# Side-chain preferences at an antibody interface with S100-B

The target was protein S100-B from Lates: MTDLETSMATIIAVFQKYSEREGDKHKLKKSELKDLLNDELPELMAHVKDQATLDSLMESLDTDGDAECDFQEFMTFISMVTVCCHEFFEHEDE

The starting design was an antibody Fv: VH: QVQLVQSGAEVKKPGASVKVSCKASGYNFLTAKINWVRQAPGQGLEWMGWIFAGIDYANYAQKVQGRVTMTADTSTSTAYMDLRSLRSDDTAVYYCARDDLLGDFTGGYGMDVWGQGTTVTVSS VL: DIVMTQTPLSLSVTPGQPASISCKSSQSLLDDDGLNDLYWYLQKPGQPPQLLIYEASNRASGVPDRFSGSGSGTDFTLKISRVEAEDVGIYYCMQDRFFPPTFGQGTKVEIK

Computed backbone of the complex, before any changes:
Amino acid sequence: MTDLETSMATIIAVFQKYSEREGDKHKLKKSELKDLLNDELPELMAHVKDQATLDSLMESLDTDGDAECDFQEFMTFISMVTVCCHEFFEHEDE
Amino acid sequence: QVQLVQSGAEVKKPGASVKVSCKASGYNFLTAKINWVRQAPGQGLEWMGWIFAGIDYANYAQKVQGRVTMTADTSTSTAYMDLRSLRSDDTAVYYCARDDLLGDFTGGYGMDVWGQGTTVTVSS
Amino acid sequence: DIVMTQTPLSLSVTPGQPASISCKSSQSLLDDDGLNDLYWYLQKPGQPPQLLIYEASNRASGVPDRFSGSGSGTDFTLKISRVEAEDVGIYYCMQDRFFPPTFGQGTKVEIK
């Protein structure tokens, strides 16, 4: 078993931690998604300082407009953030 | 081979606590939930909660919320279920069961591996 | 909590004959991915439960092909095409679409 497999299971478990609160455990309601972002990604949320940027972020996680985020949408978001962080690190030389 | 081995039978008085252990082997302890399910004598199965050791998070059934704590020790690959303030209707066989979050591409797996069960008897 | 209702609660079967167990849920178990979060377990006498069927219709590893699951939404069926002596025990359905997971009452299968 590898660090990557452990990380993948952890992402799934974090999603379920919030999605199991109400309704179908495969979907995050808007309130659950907000809680997840604030509690699990505090550094990301700390850098989101204006309301327009926050509204854009929340809208991108709800691509079909039903006020719910499925696991695929969640993973797309995680991928985008991770790529941004990786590129930012490479620009931090000197 | 995947295996869950539980601690031995317990006899307790009302008001006491019991802690049941579940030692896992043969898989990555950090990729699966451990569920706790109990069965009162002559009764059906009742889900109590799960723990995922990878994030040290547990989710409990409402009926036992406030009386149960589920923990895990990743260094020994052992899950624990601590049930407090025991009542006579807590008399049951307690099972741990694995639910692997990284199942293969053929779908979900459910609780595919179970421990042998731990009999807890609560009597005055 | 989602109520899982099994019928019959007890079944006495002549060896070699078919058996059928019904499980009904109080809400649809069909998720947005088209999968039913419905599971079947067998508890043989003196043993822990063992998984037979996952996602309504898939046999778990090592489960004989005489066991089959079918159904979708709220109505599910477990069939045993030819009951053998080793199939004796209590059969449970379980749903895992909605928290908390819930089991049916069980169906006891005996050989007569």

The site comprised the target's N-terminus, a helix spanning E5 to E20, and the following loop, G23 to K27. The heavy chain lay along the helix, while the light chain mainly met the loop. Residues are numbered sequentially along each chain.

Every structure and effect reported here came from computational prediction, not measurement. Each candidate was made from the incumbent, the best design so far, and compared with it. Swaps came in groups, so their individual contributions could only be inferred.

## The helix face and the charged loop

The first candidate combined heavy-chain F52K, I55R and L102V and ranked far lower than the starting design. The original side chains had covered the target's helix from E5 to V14, and no reliable pose emerged without them. Placing positive charges against the largely nonpolar surface around target A13 was a plausible cause.

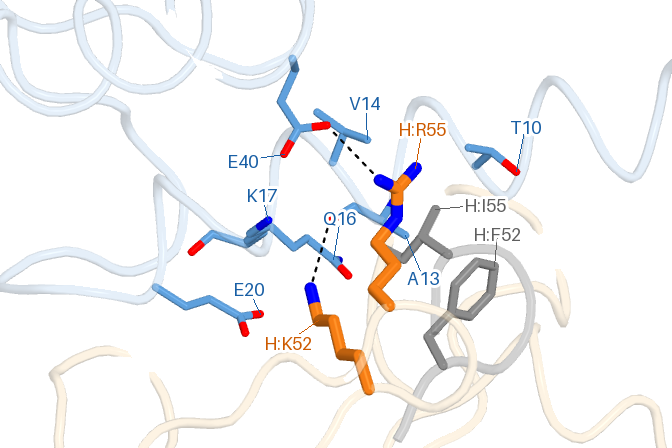
Heavy-chain F52K and I55R are shown near target T10, A13 and V14, with old side chains gray, new ones orange and target residues blue. These views use one predicted model apiece and draw its polar contacts as dashes; some don't hold up in repeat predictions, and the text doesn't count them.

Heavy-chain L101I with light-chain R97K was disfavored by the calculation. Both swaps were conservative: the isoleucine still touched target I12 and A13, and the lysine kept the salt bridge to target D24. However, heavy-chain F52 lost target T10 and heavy-chain L102 lost target M8, suggesting a looser fit along the helix.

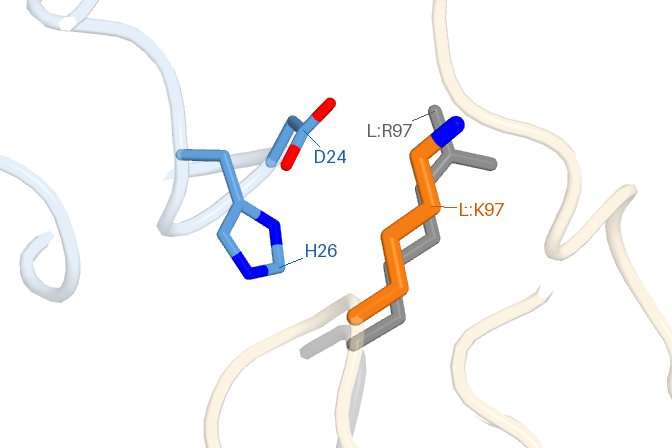
Light-chain R97K is shown with target D24 and H26.

Heavy-chain W50H with light-chain D32I and R97L ranked higher and became the incumbent. The histidine preserved a hydrogen bond to target E20. The light-chain swaps gave up salt bridges to target K27 and D24, but I32 rested against K27 and D70, while L97 lay against D24 and H26 and retained the backbone hydrogen bond to K25. Nonpolar contact may have served this loop better than ion pairs, which must compete with water.

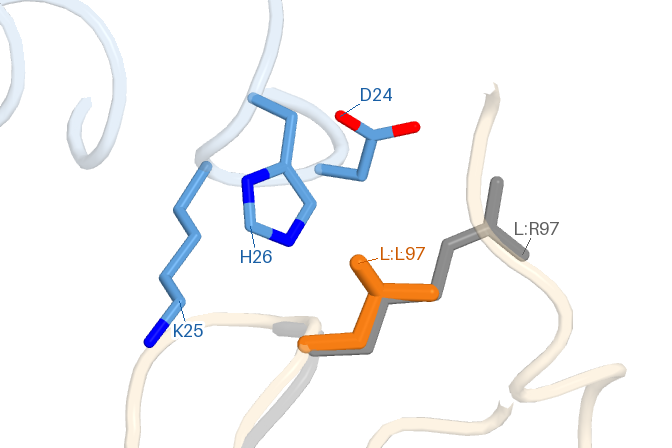
Light-chain R97L is shown with target D24, K25 and H26.

Heavy-chain N28S, L30N and L101F were together predicted to be deleterious. The shorter serine lost the hydrogen bond to target T6, and the asparagine gave up leucine's contact with the same residue. The phenylalanine met target I12 and Q16 instead of I12 and A13, while neighboring heavy-chain L102 lost target E5 and M8, perhaps displaced by the ring.

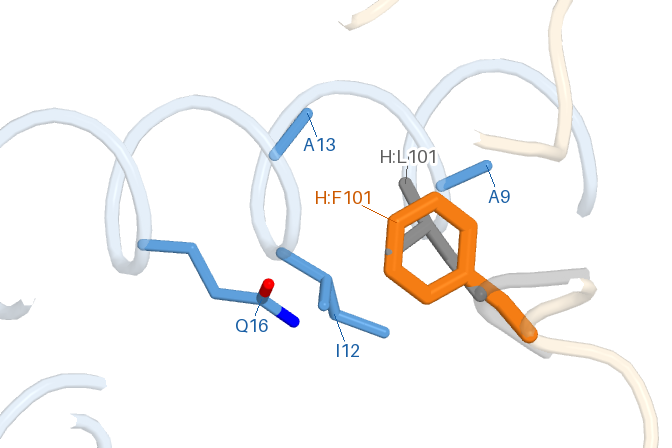
Heavy-chain L101F is shown with target A9, I12, A13 and Q16.

The calculation disfavored heavy-chain H50W combined with light-chain I32S and L97K. Tryptophan regained its packing on target E20 and lysine restored a salt bridge to target D24. Yet the lysine lacked leucine's contact with target H26, the serine scarcely reached target K27, and light-chain D96 lost its backbone hydrogen bond to target K25. The recovered ion pair apparently did not compensate.

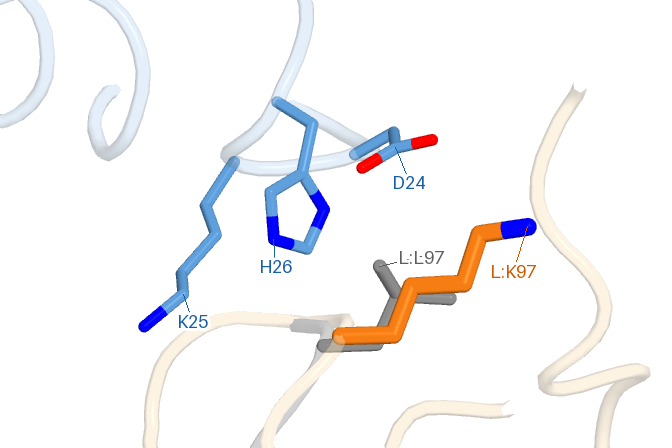
Light-chain L97K is shown with target D24, K25 and H26.

Heavy-chain F52I with light-chain D31Y and L97E was predicted to destabilize the complex strongly. Isoleucine only grazed target A13, where the ring had covered A13 and Q16. Tyrosine lost the aspartate's hydrogen bond to target H26. Glutamate formed its own bond to H26 but brought negative charge close to target D24, a likely source of repulsion.

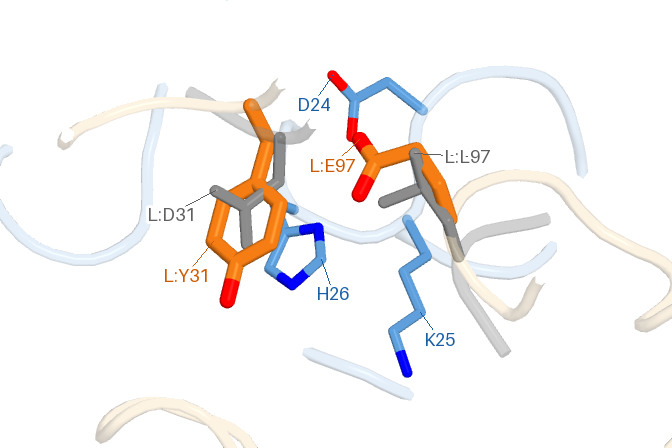
Light-chain L97E and D31Y are shown with target D24, K25 and H26.

## The end of the helix and its flanks

Heavy-chain K33F and D104Y were predicted to be beneficial, and this candidate became the incumbent. The lysine had bonded to target Q16 and E20 but had also sat near the like-charged target K25. Phenylalanine removed that potential repulsion and lay against Q16, while heavy-chain Y57 gained packing and a hydrogen bond at E20. Heavy-chain Y104 made no persistent contact, so position 33 offered the readier explanation, although it was not tested alone.

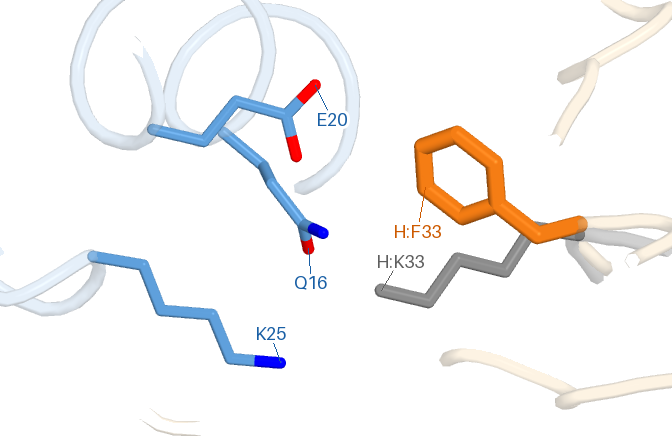
Heavy-chain K33F is shown with target Q16, E20 and K25.

A candidate carrying heavy-chain T31M and light-chain L97H and F98S ranked much lower. Histidine lost leucine's contact with target H26, and serine replaced the ring's packing on target G23 and D24 with a hydrogen bond to the G23 backbone. Methionine reached target E5, but heavy-chain L102 lost E5 and A9. New contacts from heavy-chain Y104 to target I12 and F71 evidently did not offset these losses.

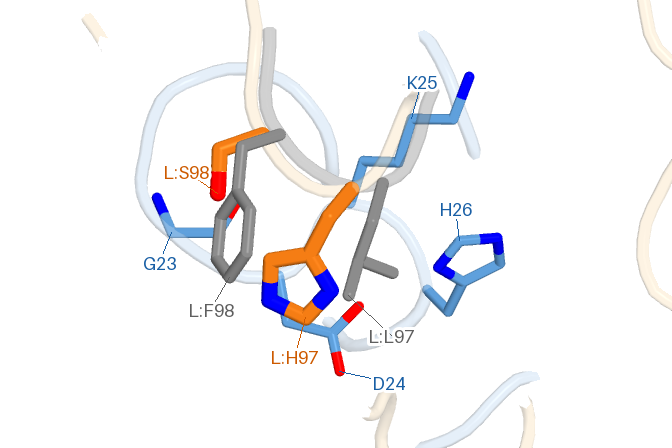
Light-chain L97H and F98S are shown with target G23, D24, K25 and H26.

Heavy-chain N59G and L102N with light-chain I32H were disfavored. Glycine removed a hydrogen bond to target E20, and the polar asparagine only brushed the N-terminus, where leucine had fitted against target E5 and A9. Histidine kept the contacts with target K27 and D70, making the heavy-chain swaps the likelier cause.

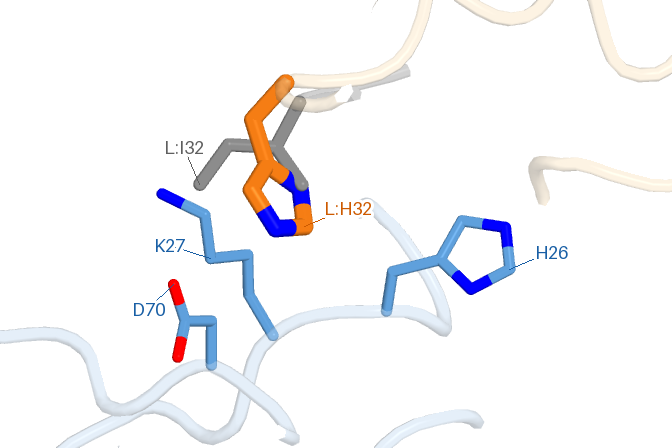
Light-chain I32H is shown with target H26, K27 and D70.

Heavy-chain F52L together with light-chain I32M, L97P and F98Q was predicted to be strongly deleterious. Leucine kept target A13 but lost A9, methionine lost target D70, and glutamine hardly reached target G23. Proline, which lacks an amide hydrogen and constrains the backbone, no longer formed the main-chain hydrogen bond to target K25.

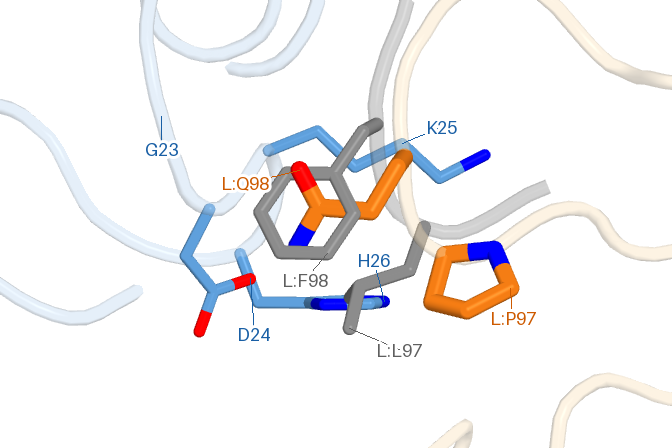
Light-chain L97P and F98Q are shown with target G23, D24, K25 and H26.

Heavy-chain Y57E with light-chain F98I and F99W ranked far lower. The original rings had covered target K17, E20, G23 and D24, where helix turns into loop. No dependable pose was obtained, so repulsion between the new glutamate and target E20 remained a conjecture.

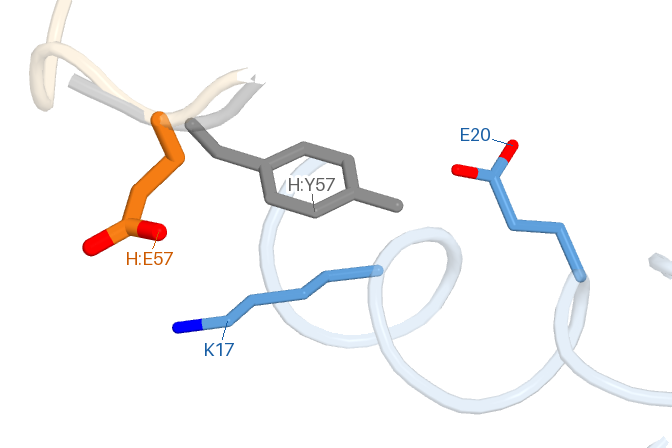
Heavy-chain Y57E is shown with target K17 and E20.

Heavy-chain I55T with light-chain D37E and L97G was predicted to destabilize the complex. Threonine lost isoleucine's hold on target A13 and V14. Glutamate kept the hydrogen bond to target H26 and added packing there. Glycine retained the backbone bond to target K25 but had no side chain to cover D24 and H26, suggesting that the bond was only part of leucine's contribution.

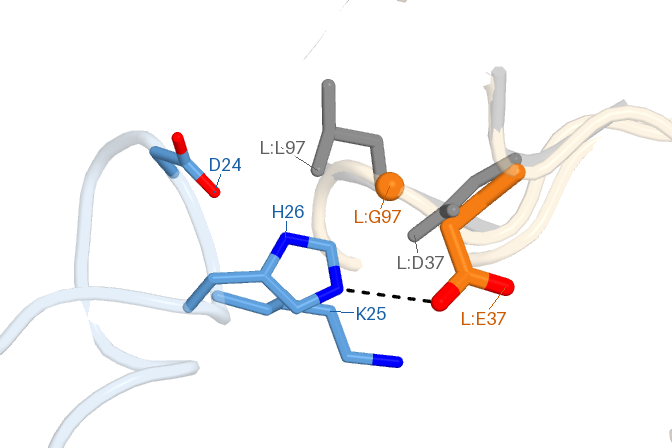
Light-chain L97G and D37E are shown with target D24, K25 and H26.

The calculation strongly disfavored heavy-chain F33I, Y57R and L101V with light-chain I32T. The replaced heavy-chain residues had lined the target's helix from I12 to E20, and smaller branched side chains at positions 33 and 101 may have filled that space poorly. The binder could not be placed with confidence, so contacts offered no further explanation.

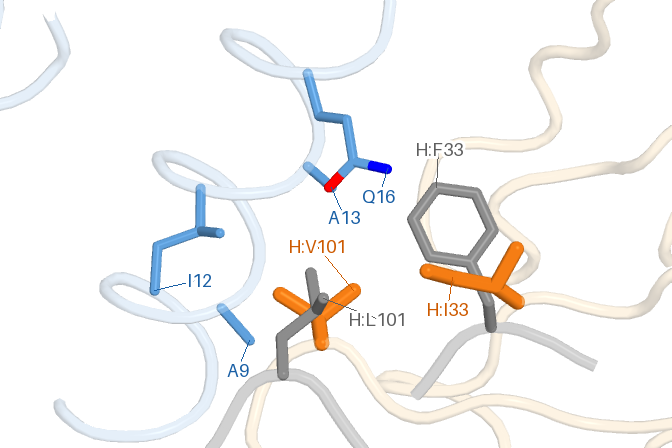
Heavy-chain L101V and F33I are shown with target A9, I12, A13 and Q16.

Heavy-chain Y57H and G108L with light-chain I32S and L97K ranked much lower. Histidine still touched target K17 but lost tyrosine's hydrogen bond and packing at E20, while the new leucine made no lasting contact. Serine lost target K27 and D70, and lysine again exchanged contact with target H26 for a salt bridge to D24.

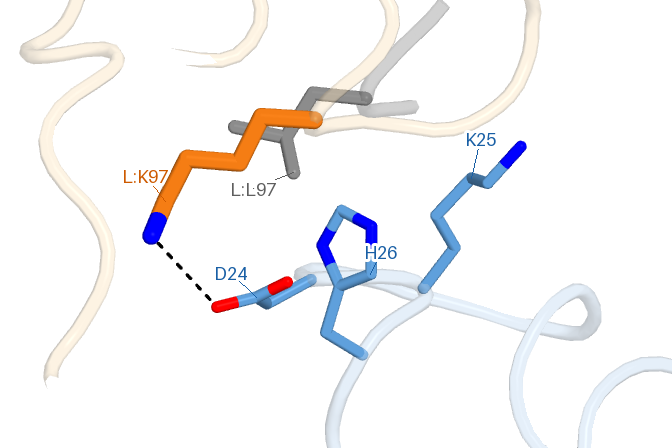
Light-chain L97K is shown with target D24, K25 and H26.

A large destabilization was predicted for heavy-chain F33Y and Y57R with light-chain D96L and F98L. No trustworthy pose was available. Leucine could not have preserved light-chain D96's salt bridge to target K25, and arginine at heavy-chain position 57 would have placed positive charge near target K17.

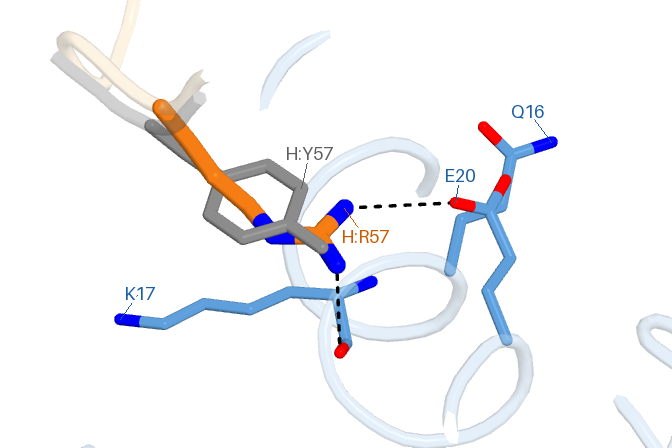
Heavy-chain Y57R is shown with target Q16, K17 and E20.

## The rim of the site

Heavy-chain G54N, D99E and F105L with light-chain I32Q were favored by the calculation, giving a new incumbent. Asparagine added a hydrogen bond to target T10 where glycine had made no stable contact, the most visible gain. The glutamate and leucine only grazed target K25 and M8, respectively. Glutamine kept target K27 but lost D70, so the D70 contact appeared dispensable.

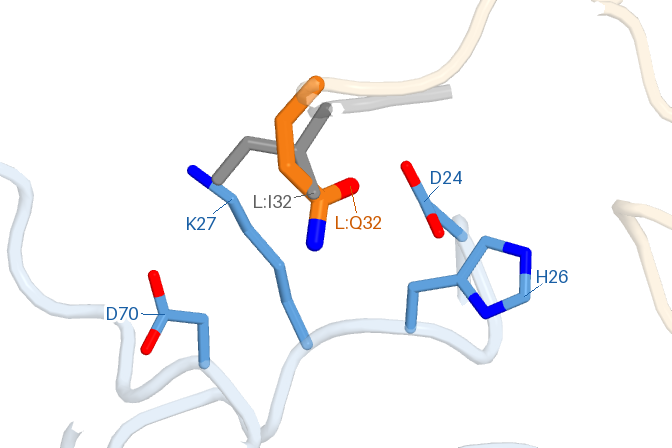
Light-chain I32Q is shown with target D24, H26, K27 and D70.

Heavy-chain N54S and L105W with light-chain D31S and F99N ranked lower. The serines preserved the hydrogen bond to target T10 and the contact with target H26, asparagine still met target E20, and tryptophan settled against target M8. Heavy-chain L30 lost target M1, but the contacts otherwise did little to explain the decline.

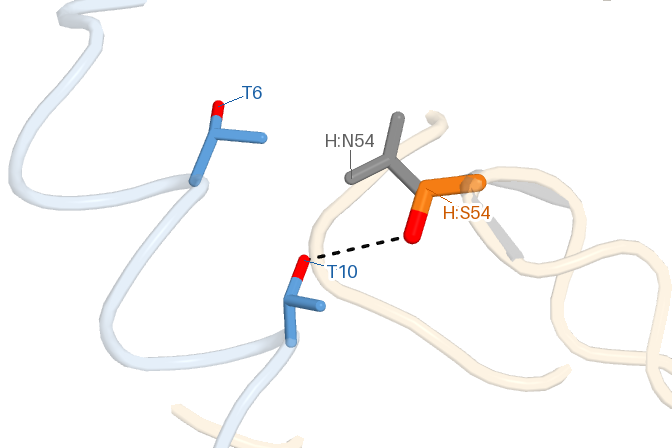
Heavy-chain N54S is shown with target T6 and T10.

## The assembled interface

The best design carried heavy-chain K33F, W50H, G54N, D99E, D104Y and F105L, with light-chain D32Q and R97L. It ranked far higher than the starting design, and its interface was predicted with confidence.

Its sequences were: VH: QVQLVQSGAEVKKPGASVKVSCKASGYNFLTAFINWVRQAPGQGLEWMGHIFANIDYANYAQKVQGRVTMTADTSTSTAYMDLRSLRSDDTAVYYCAREDLLGYLTGGYGMDVWGQGTTVTVSS VL: DIVMTQTPLSLSVTPGQPASISCKSSQSLLDQDGLNDLYWYLQKPGQPPQLLIYEASNRASGVPDRFSGSGSGTDFTLKISRVEAEDVGIYYCMQDLFFPPTFGQGTKVEIK

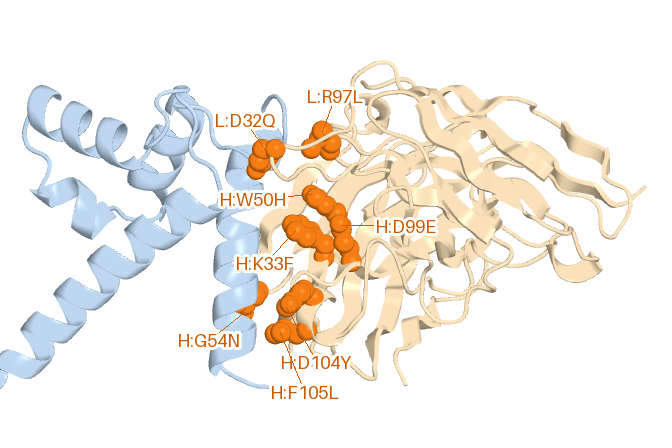
The final complex is shown with the target pale blue, the binder pale orange and side chains that differ from the start as orange spheres.

Along the target's helix, the predictions favored nonpolar coverage of the surface around M8, A9, I12, A13 and V14 by heavy-chain F52, I55, L101 and L102, with heavy-chain F33 against target Q16. Neutral polar side chains suited the edges: heavy-chain N28 and N54 bonded to target T6 and T10, and heavy-chain H50, Y57 and N59 to target E20, which light-chain F99 also covered.

At the target's loop, the predictions favored light-chain F98 over G23 and D24, and light-chain L97 over D24 and H26 with its backbone bonded to K25. Acidic residues remained at light-chain D96, paired with target K25, and light-chain D37, bonded to target H26. Light-chain position 32 accommodated isoleucine or glutamine against target K27.

The clearest changes to avoid were replacements of heavy-chain F52, heavy-chain Y57 or light-chain F98: every candidate containing one ranked far lower, though always alongside other swaps. The predictions also argued against charge on the nonpolar helix face, an acid or proline at light-chain position 97, and trading that position's leucine for a salt bridge.